A phenylalanine stands out at the binding site of this bacterial YCII-related domain-containing protein, its aromatic ring set in a largely helical surface rich in polar side chains. The binder is a helical miniprotein of 68 residues. All structures and outcomes described here are computed, and none has been measured.

Target sequence: MYLINIAVNDDISPDQHDALFARHISWFQQYFNAGKFVLIGPYSDRERAGVIIAQTASREELDAILSEDAYFPNLAQYEIREFIPKMVGSWQ

Starting binder sequence: SFRREFREFLDRHPDLHAEFLDEAAERNLEILRRAGPGGRREAIARLPDVFEESFADFLRRNAERLAQ

Computed backbone of the complex, before any changes:
């Protein structure tokens, strides 16, 4: 599984950002509903930044999915870490 | 379920999938702009349901293409 931190760059104008954000949302919604993204959320302590947890067959598949994001490659920073989901709780 | 139906759609109709995503993105933008700065948080919270509604509407409008 992969943890992805996304932080949108600060130098984007508000009007340009709304159009990019709208496409970014449809991008992660499709992959959530396809089962590739299993958790998505904005950070509560930073604007225009969030976390995704992805389950893809490989890092190569994940990189292809990320390349479809409206902010990719240079309008956001993408930090990726692979991890093993050793214990998973239920949501309350 | 919506997710099962959506996955089947992705597999069977990749060209229509791209059209749907473009429509979904345009719908998201319209909703964000209508909400303005003060309504933005509530608008974003609705967008998962809006995605499902947009998909259902897209399927109805394209029923003949989906039958082929």

That phenylalanine is the target's Phe21. At the start, the binder's second and third helices lie along the target from Asp18 to Asn33, while its first helix covers target Gln30, Asn33 and Ala34. Every substitution below is made in the binder, on the best design so far, and is judged against that design.

The first trial combines p.Leu21Lys and p.Ala63Pro. Leu21, in the second helix, rests against target Gln30, while Ala63, in the fourth, has no lasting contact. The pair is predicted to render the binder stickier toward the target, and both are carried forward. Lys21 still meets Gln30 and adds a salt bridge to target Glu68, whereas Pro63 stays clear of the interface. Binder Phe20 also reaches Gln30, although Asp22 loses its salt bridge to target Arg23 and Asn28 its hydrogen bond to the backbone of target Ala22. Lysine plausibly suits this site because its hydrocarbon stem can pack while its tip pairs with an acid, but its effect is not separated from the proline's.

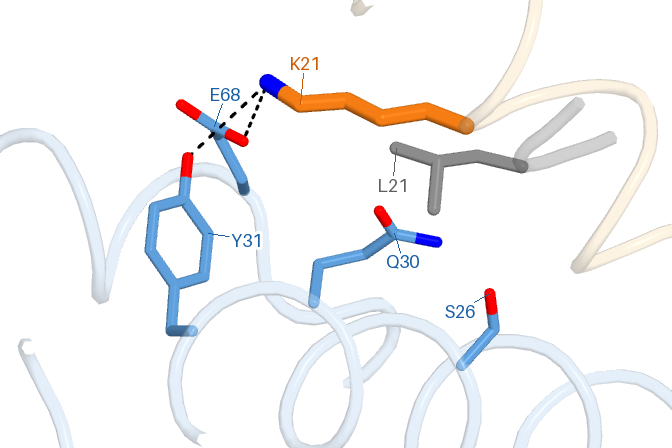
The p.Leu21Lys substitution beside target Ser26, Gln30, Tyr31 and Glu68, with the old side chain in gray, the new one in orange and target residues in blue. Dashes in these pictures mark polar contacts in a single prediction; the text counts only contacts that most of the models share.

The second trial makes p.Phe6Leu and p.Leu29Ala. Phe6, in the first helix, touches target Asn33, and Leu29, in the second, covers target Asp18, Ala19 and Ala22. The computed verdict is a greatly impaired binder. No reliable binding arrangement emerges, so new contacts cannot be assigned. Both side chains shrink, and lost packing at either could be responsible.

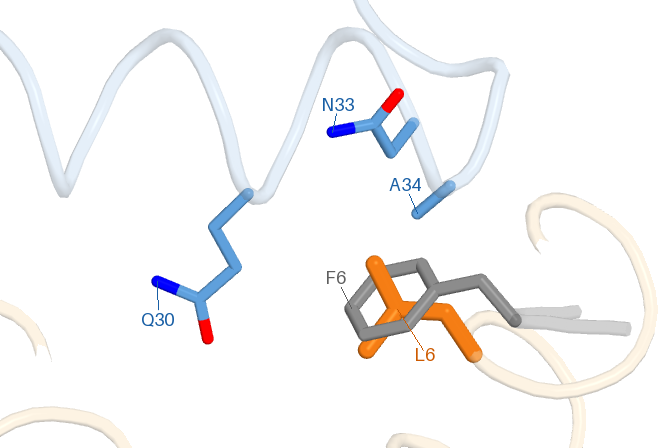
The p.Phe6Leu substitution with target Gln30, Asn33 and Ala34.

The third trial pairs p.Phe6Leu with p.Ala25Glu, again replacing the ring beside target Asn33 and also the small second-helix residue against target Arg23. This variant is expected to be far less able to bind, and its placement is uncertain. Two setbacks sharing Leu6 suggest that the ring matters, though glutamate may also crowd position 25.

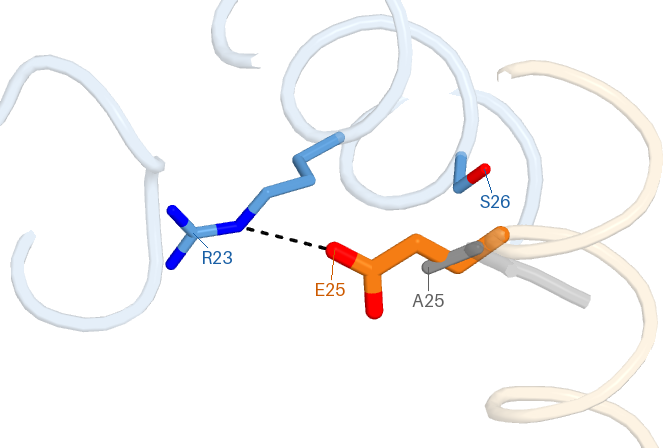
The p.Ala25Glu substitution with target Arg23 and Ser26.

The fourth trial combines p.Leu29Ala and p.Arg34Ala, both in the second helix. Leu29 contacts target Asp18, Ala19 and Ala22, while Arg34 makes no persistent contact. In the model, the changes render the binder stickier, and both are kept. Ala29 only grazes target Ala22 and Arg23, and binder Ala34 remains out of contact. However, binder Glu26 gains a salt bridge to Arg23, and Asn28 recovers its bond to the Ala22 backbone. A smaller residue at 29 may let this helix settle more favorably. Its acceptance here also points to Leu6 as the likelier liability in the second trial.

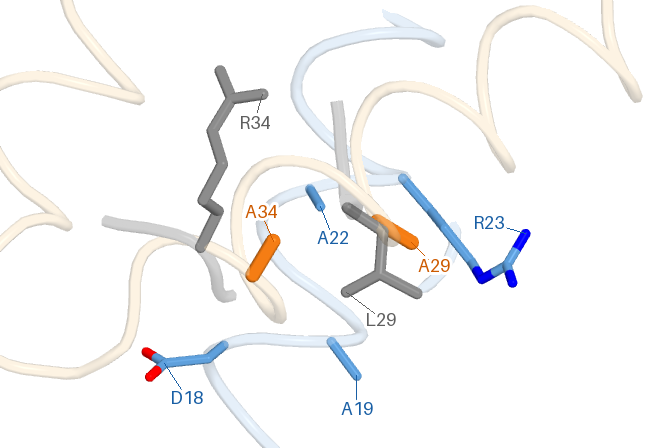
The p.Leu29Ala and p.Arg34Ala substitutions with target Asp18, Ala19, Ala22 and Arg23.

The fifth trial makes p.Glu26Ser and p.Phe51Ala. Glu26 pairs with target Arg23, and Phe51, in the third helix, lies across target Gln29, Gln30 and Asn33. The predicted verdict is a severely impaired binder, for which no dependable complex is obtained. Removing both a charge pair and a broad aromatic surface probably costs too much, but their shares are unknown.

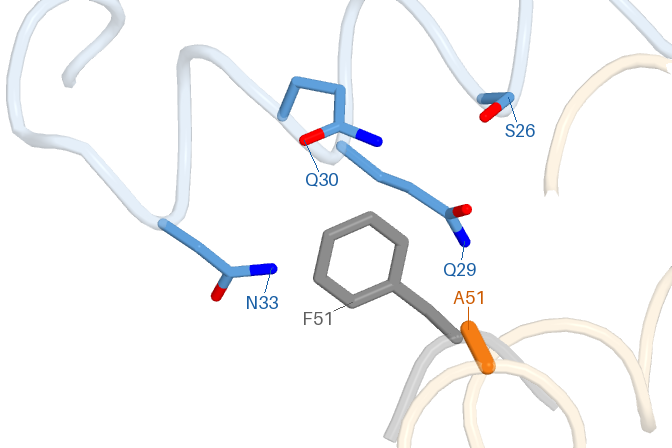
The p.Phe51Ala substitution, laid onto the earlier design's pose, with target Ser26, Gln29, Gln30 and Asn33.

The sixth trial combines p.Ala25Glu and p.Glu26Arg. Ala25 touches target Arg23 and hydrogen-bonds through its backbone to target Ser26, while Glu26 supplies the salt bridge to Arg23. The pair is predicted to leave the binder much less able to bind. Glu25 contacts Arg23 and Ser26 without forming a salt bridge, and Arg26 has no stable partner. The binder shifts, and Lys21 parts from target Glu68. Moving the acid one position evidently does not preserve the pairing, and Arg26 may be repelled by Arg23.

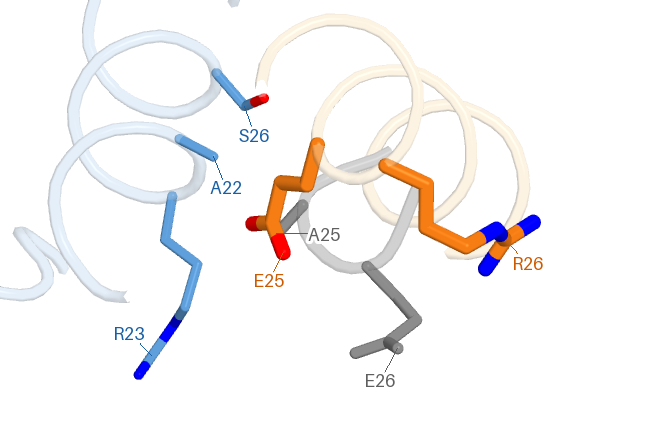
The p.Ala25Glu and p.Glu26Arg substitutions with target Ala22, Arg23 and Ser26.

The seventh trial introduces p.Asn28Arg and p.Ala29Asp. Asn28, in the second helix, touches target Ala22 and bonds to its backbone, while Ala29 skims Ala22 and target Arg23. These are predicted to render the binder far less sticky, with no trustworthy placement. Arginine is probably too long to reproduce the close amide bond, and aspartate may be hard to accommodate beside a target methyl group.

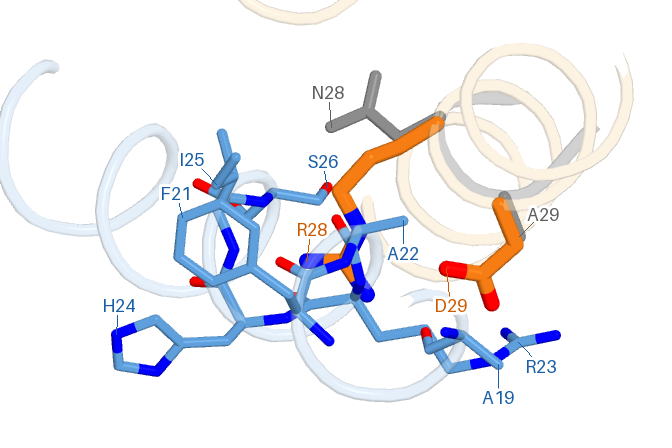
The p.Asn28Arg and p.Ala29Asp substitutions, laid onto the earlier design's pose, with target Phe21, Ala22, Arg23 and Ile25.

The eighth trial makes p.Arg7Asp and p.Leu47Val. Arg7, in the first helix, leans on target Ala34. Leu47, in the third, meets target Ile25 and bonds through its backbone to target Gln29. The modelled verdict is a greatly impaired binder whose position cannot be settled. Both replacements are shorter and less favorable in helices, so either reach or helix stability could suffer.

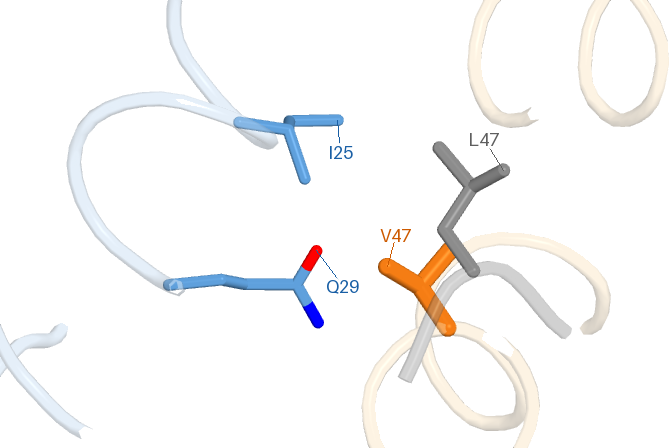
The p.Leu47Val substitution with target Ile25 and Gln29.

The ninth trial combines p.Leu10Ala, p.His17Asn and p.Glu26Asp. Leu10, in the first helix, touches target Ala34; His17, in the second, hydrogen-bonds to target Gln30; and Glu26 pairs with target Arg23. The variant is expected to be better able to bind, and all three are carried forward. Asn17 keeps the hydrogen bond and Asp26 the salt bridge, while Ala10 loses contact. Binder Arg3 gains a bond to the backbone of target Phe32, and Phe20 loosens from Gln30. Shorter side chains may hold the same polar partners with less flexibility, although no single substitution can be credited.

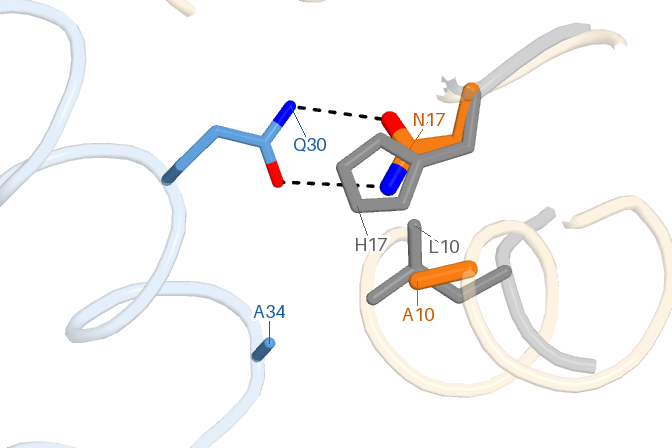
The p.His17Asn and p.Leu10Ala substitutions with target Gln30 and Ala34.

The tenth trial makes p.Arg3Leu and p.Asn28Ser. Each old residue touches the target and bonds to its backbone, Arg3 at Phe32 and Asn28 at Ala22. The model renders this binder much less sticky and cannot place it reliably. Leucine's side chain cannot form hydrogen bonds and serine's may fall short, so both attachments are probably at risk.

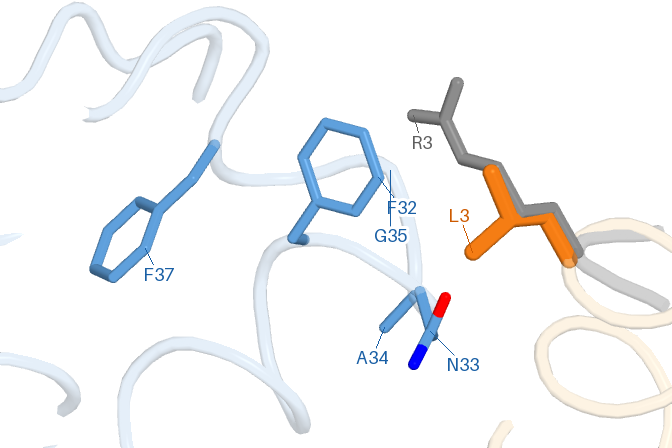
The p.Arg3Leu substitution, laid onto the earlier design's pose, with target Phe32, Asn33 and Ala34.

The eleventh trial combines p.Arg7Leu, p.Asn28Ile and p.Phe51Ser. The old residues meet target Ala34, Ala22 and the Gln29, Gln30 and Asn33 patch, respectively. The predicted verdict is a severely impaired binder with no credible bound arrangement. Losing the amide at 28 and the ring at 51 echoes earlier setbacks, without showing which matters more.

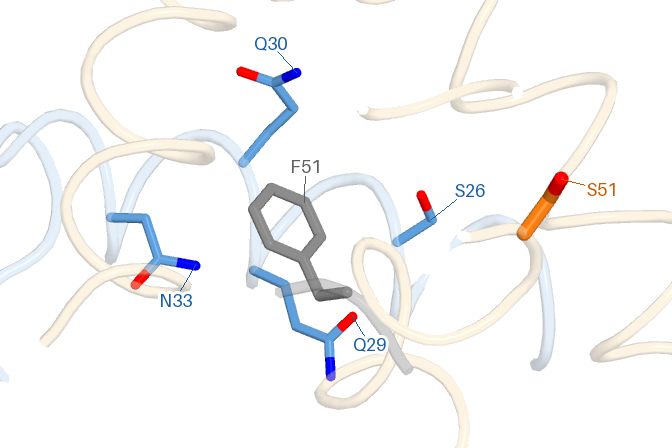
The p.Phe51Ser substitution, laid onto the earlier design's pose, with target Ser26, Gln29, Gln30 and Asn33.

The twelfth trial pairs p.Asp26Arg with p.Leu47Met. Asp26 holds target Arg23, while Leu47 contacts target Ile25 and Gln29. The variant is predicted to be less able to bind. Met47 preserves both contacts, but Arg26 again finds no partner. Binder Asn28 gains a bond to Gln29, and Leu32 leaves target Ala22. The charge reversal is the likelier cause, since methionine appears to do leucine's job.

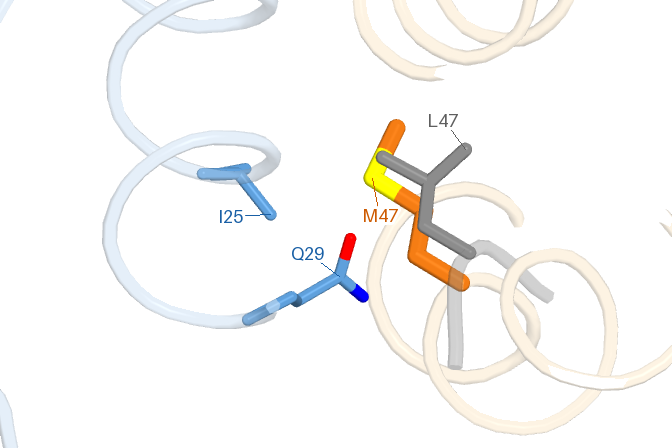
The p.Leu47Met substitution with target Ile25 and Gln29.

The thirteenth trial makes p.Phe2Gln and p.Ala29Gln. Phe2, in the first helix, rests on target Asn33, and Ala29 lightly brushes target Ala22 and Arg23. The changes are computed to render the binder far less sticky. Gln2 loses contact, while the new glutamine at 29 presses against Ala22. Binder Asn28 trades its Ala22 backbone bond for one to target Gln29, and Ile44 leaves target Ile25. Added bulk at 29 may displace the helix, compounding the loss of the ring.

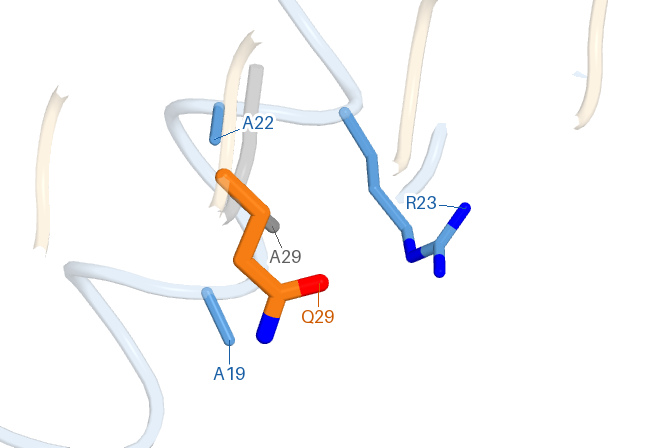
The p.Ala29Gln substitution with target Ala19, Ala22 and Arg23.

The fourteenth trial combines p.Phe6Tyr and p.Arg40Trp. Phe6 now spans target Gln30, Asn33 and Ala34, while Arg40, in the third helix, pairs with target Asp18 and lies against target Phe21. The computed verdict is a greatly impaired binder. Tyr6 retains its neighbors, and Trp40 touches both of its own but cannot form the salt bridge. Binder Lys21 and Asn28 gain bonds to target Gln30 and Gln29, respectively, while the Asn17 bond to Gln30 and the Asn28 bond to target Ala22 disappear. Aromatic packing seems a poor exchange for charge at 40, though the tyrosine may contribute.

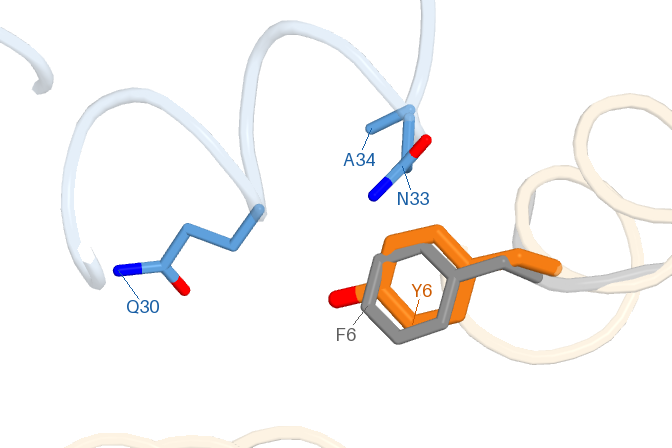
The p.Phe6Tyr substitution with target Gln30, Asn33 and Ala34.

The fifteenth trial introduces p.Arg7Leu, p.Phe20Tyr and p.Leu32Tyr. Arg7 touches target Ala34 and, in the second helix, Phe20 grazes target Gln30 and Leu32 meets target Ala22. The variant is expected to be much less able to bind, and its placement is unresolved. Tyrosine may be too bulky at 32, but no contacts are available to identify the cause.

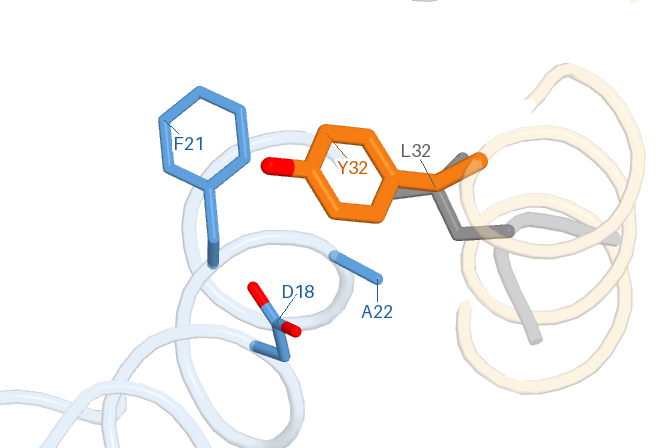
The p.Leu32Tyr substitution with target Asp18, Phe21 and Ala22.

The sixteenth trial makes p.Lys21Glu and p.Asp26Leu. Lys21 rests on target Gln30, hydrogen-bonds to target Tyr31 and pairs with target Glu68, while Asp26 pairs with target Arg23. These are predicted to render the binder far less sticky. Glu21 still touches Gln30 but now bonds to target Ser26, and Leu26 has no steady contact. The hydrogen bonds from binder Asn17 and Asn28 are lost, as is Ile44's contact with target Ile25. Removing both salt bridges plausibly loosens the whole second helix.

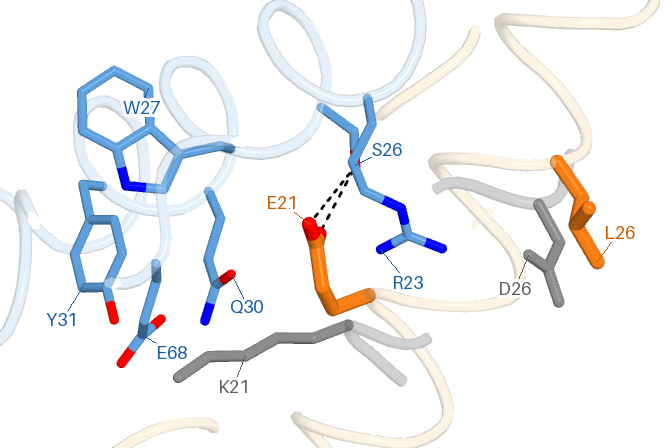
The p.Lys21Glu and p.Asp26Leu substitutions with target Arg23, Ser26, Gln30, Tyr31 and Glu68.

The seventeenth trial combines p.Arg7Glu, p.Asp26Asn and p.Arg40Ala. Arg7 meets target Ala34, Asp26 pairs with target Arg23, and Arg40 engages target Asp18 and Phe21. The predicted verdict is a severely impaired binder that cannot be positioned with confidence. Asparagine keeps aspartate's shape without its charge, and alanine removes a second salt bridge, which together may explain the decline.

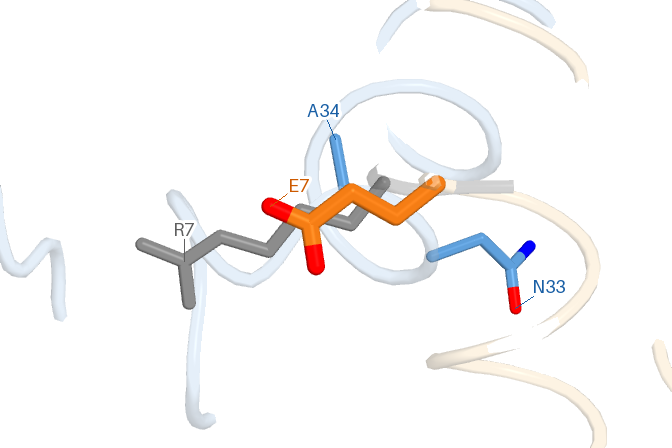
The p.Arg7Glu substitution with target Asn33 and Ala34.

The best design overall comes from the ninth trial and carries p.Leu10Ala, p.His17Asn, p.Leu21Lys, p.Glu26Asp, p.Leu29Ala, p.Arg34Ala and p.Ala63Pro. It is predicted to bind far better than the start, with a confidently modelled interface.

Final binder sequence: SFRREFREFADRHPDLNAEFKDEAADRNAEILRAAGPGGRREAIARLPDVFEESFADFLRRNPERLAQ

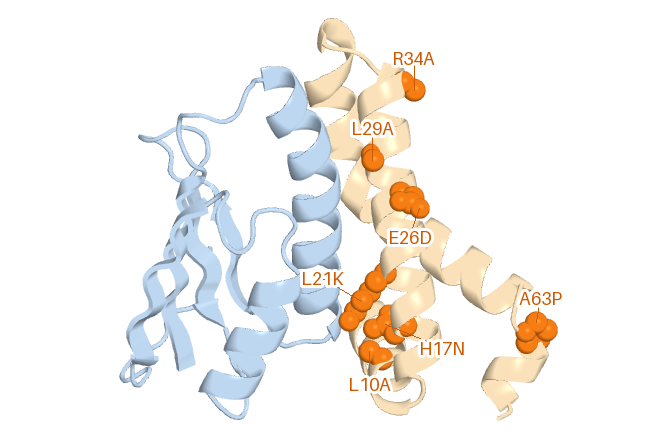
The whole final complex, with the target in pale blue, the binder in pale orange and side chains that differ from the start as orange spheres.

For this target, the predictions favor three complementary charges on the binder: lysine at 21 for target Glu68, an acid at 26 for target Arg23, and arginine at 40 for target Asp18. They also favor hydrogen bonds from Asn17 to target Gln30, and from Arg3 and Asn28 to the target backbone at Phe32 and Ala22. Phenylalanines at 2, 6 and 51 cover the patch around target Asn33, with Arg7 against target Ala34. Aliphatic side chains at 32, 44 and 47 meet target Ala22, Phe21 and Ile25, and alanine suits the close approaches at 25 and 29.

The predictions argue against neutralizing or reversing those charges, shrinking the rings, replacing Arg7 or Asn28, and enlarging positions 25 and 29. Because every trial changes several residues, these preferences remain inferences from combinations, best supported where a pattern recurs, as with the acid at position 26.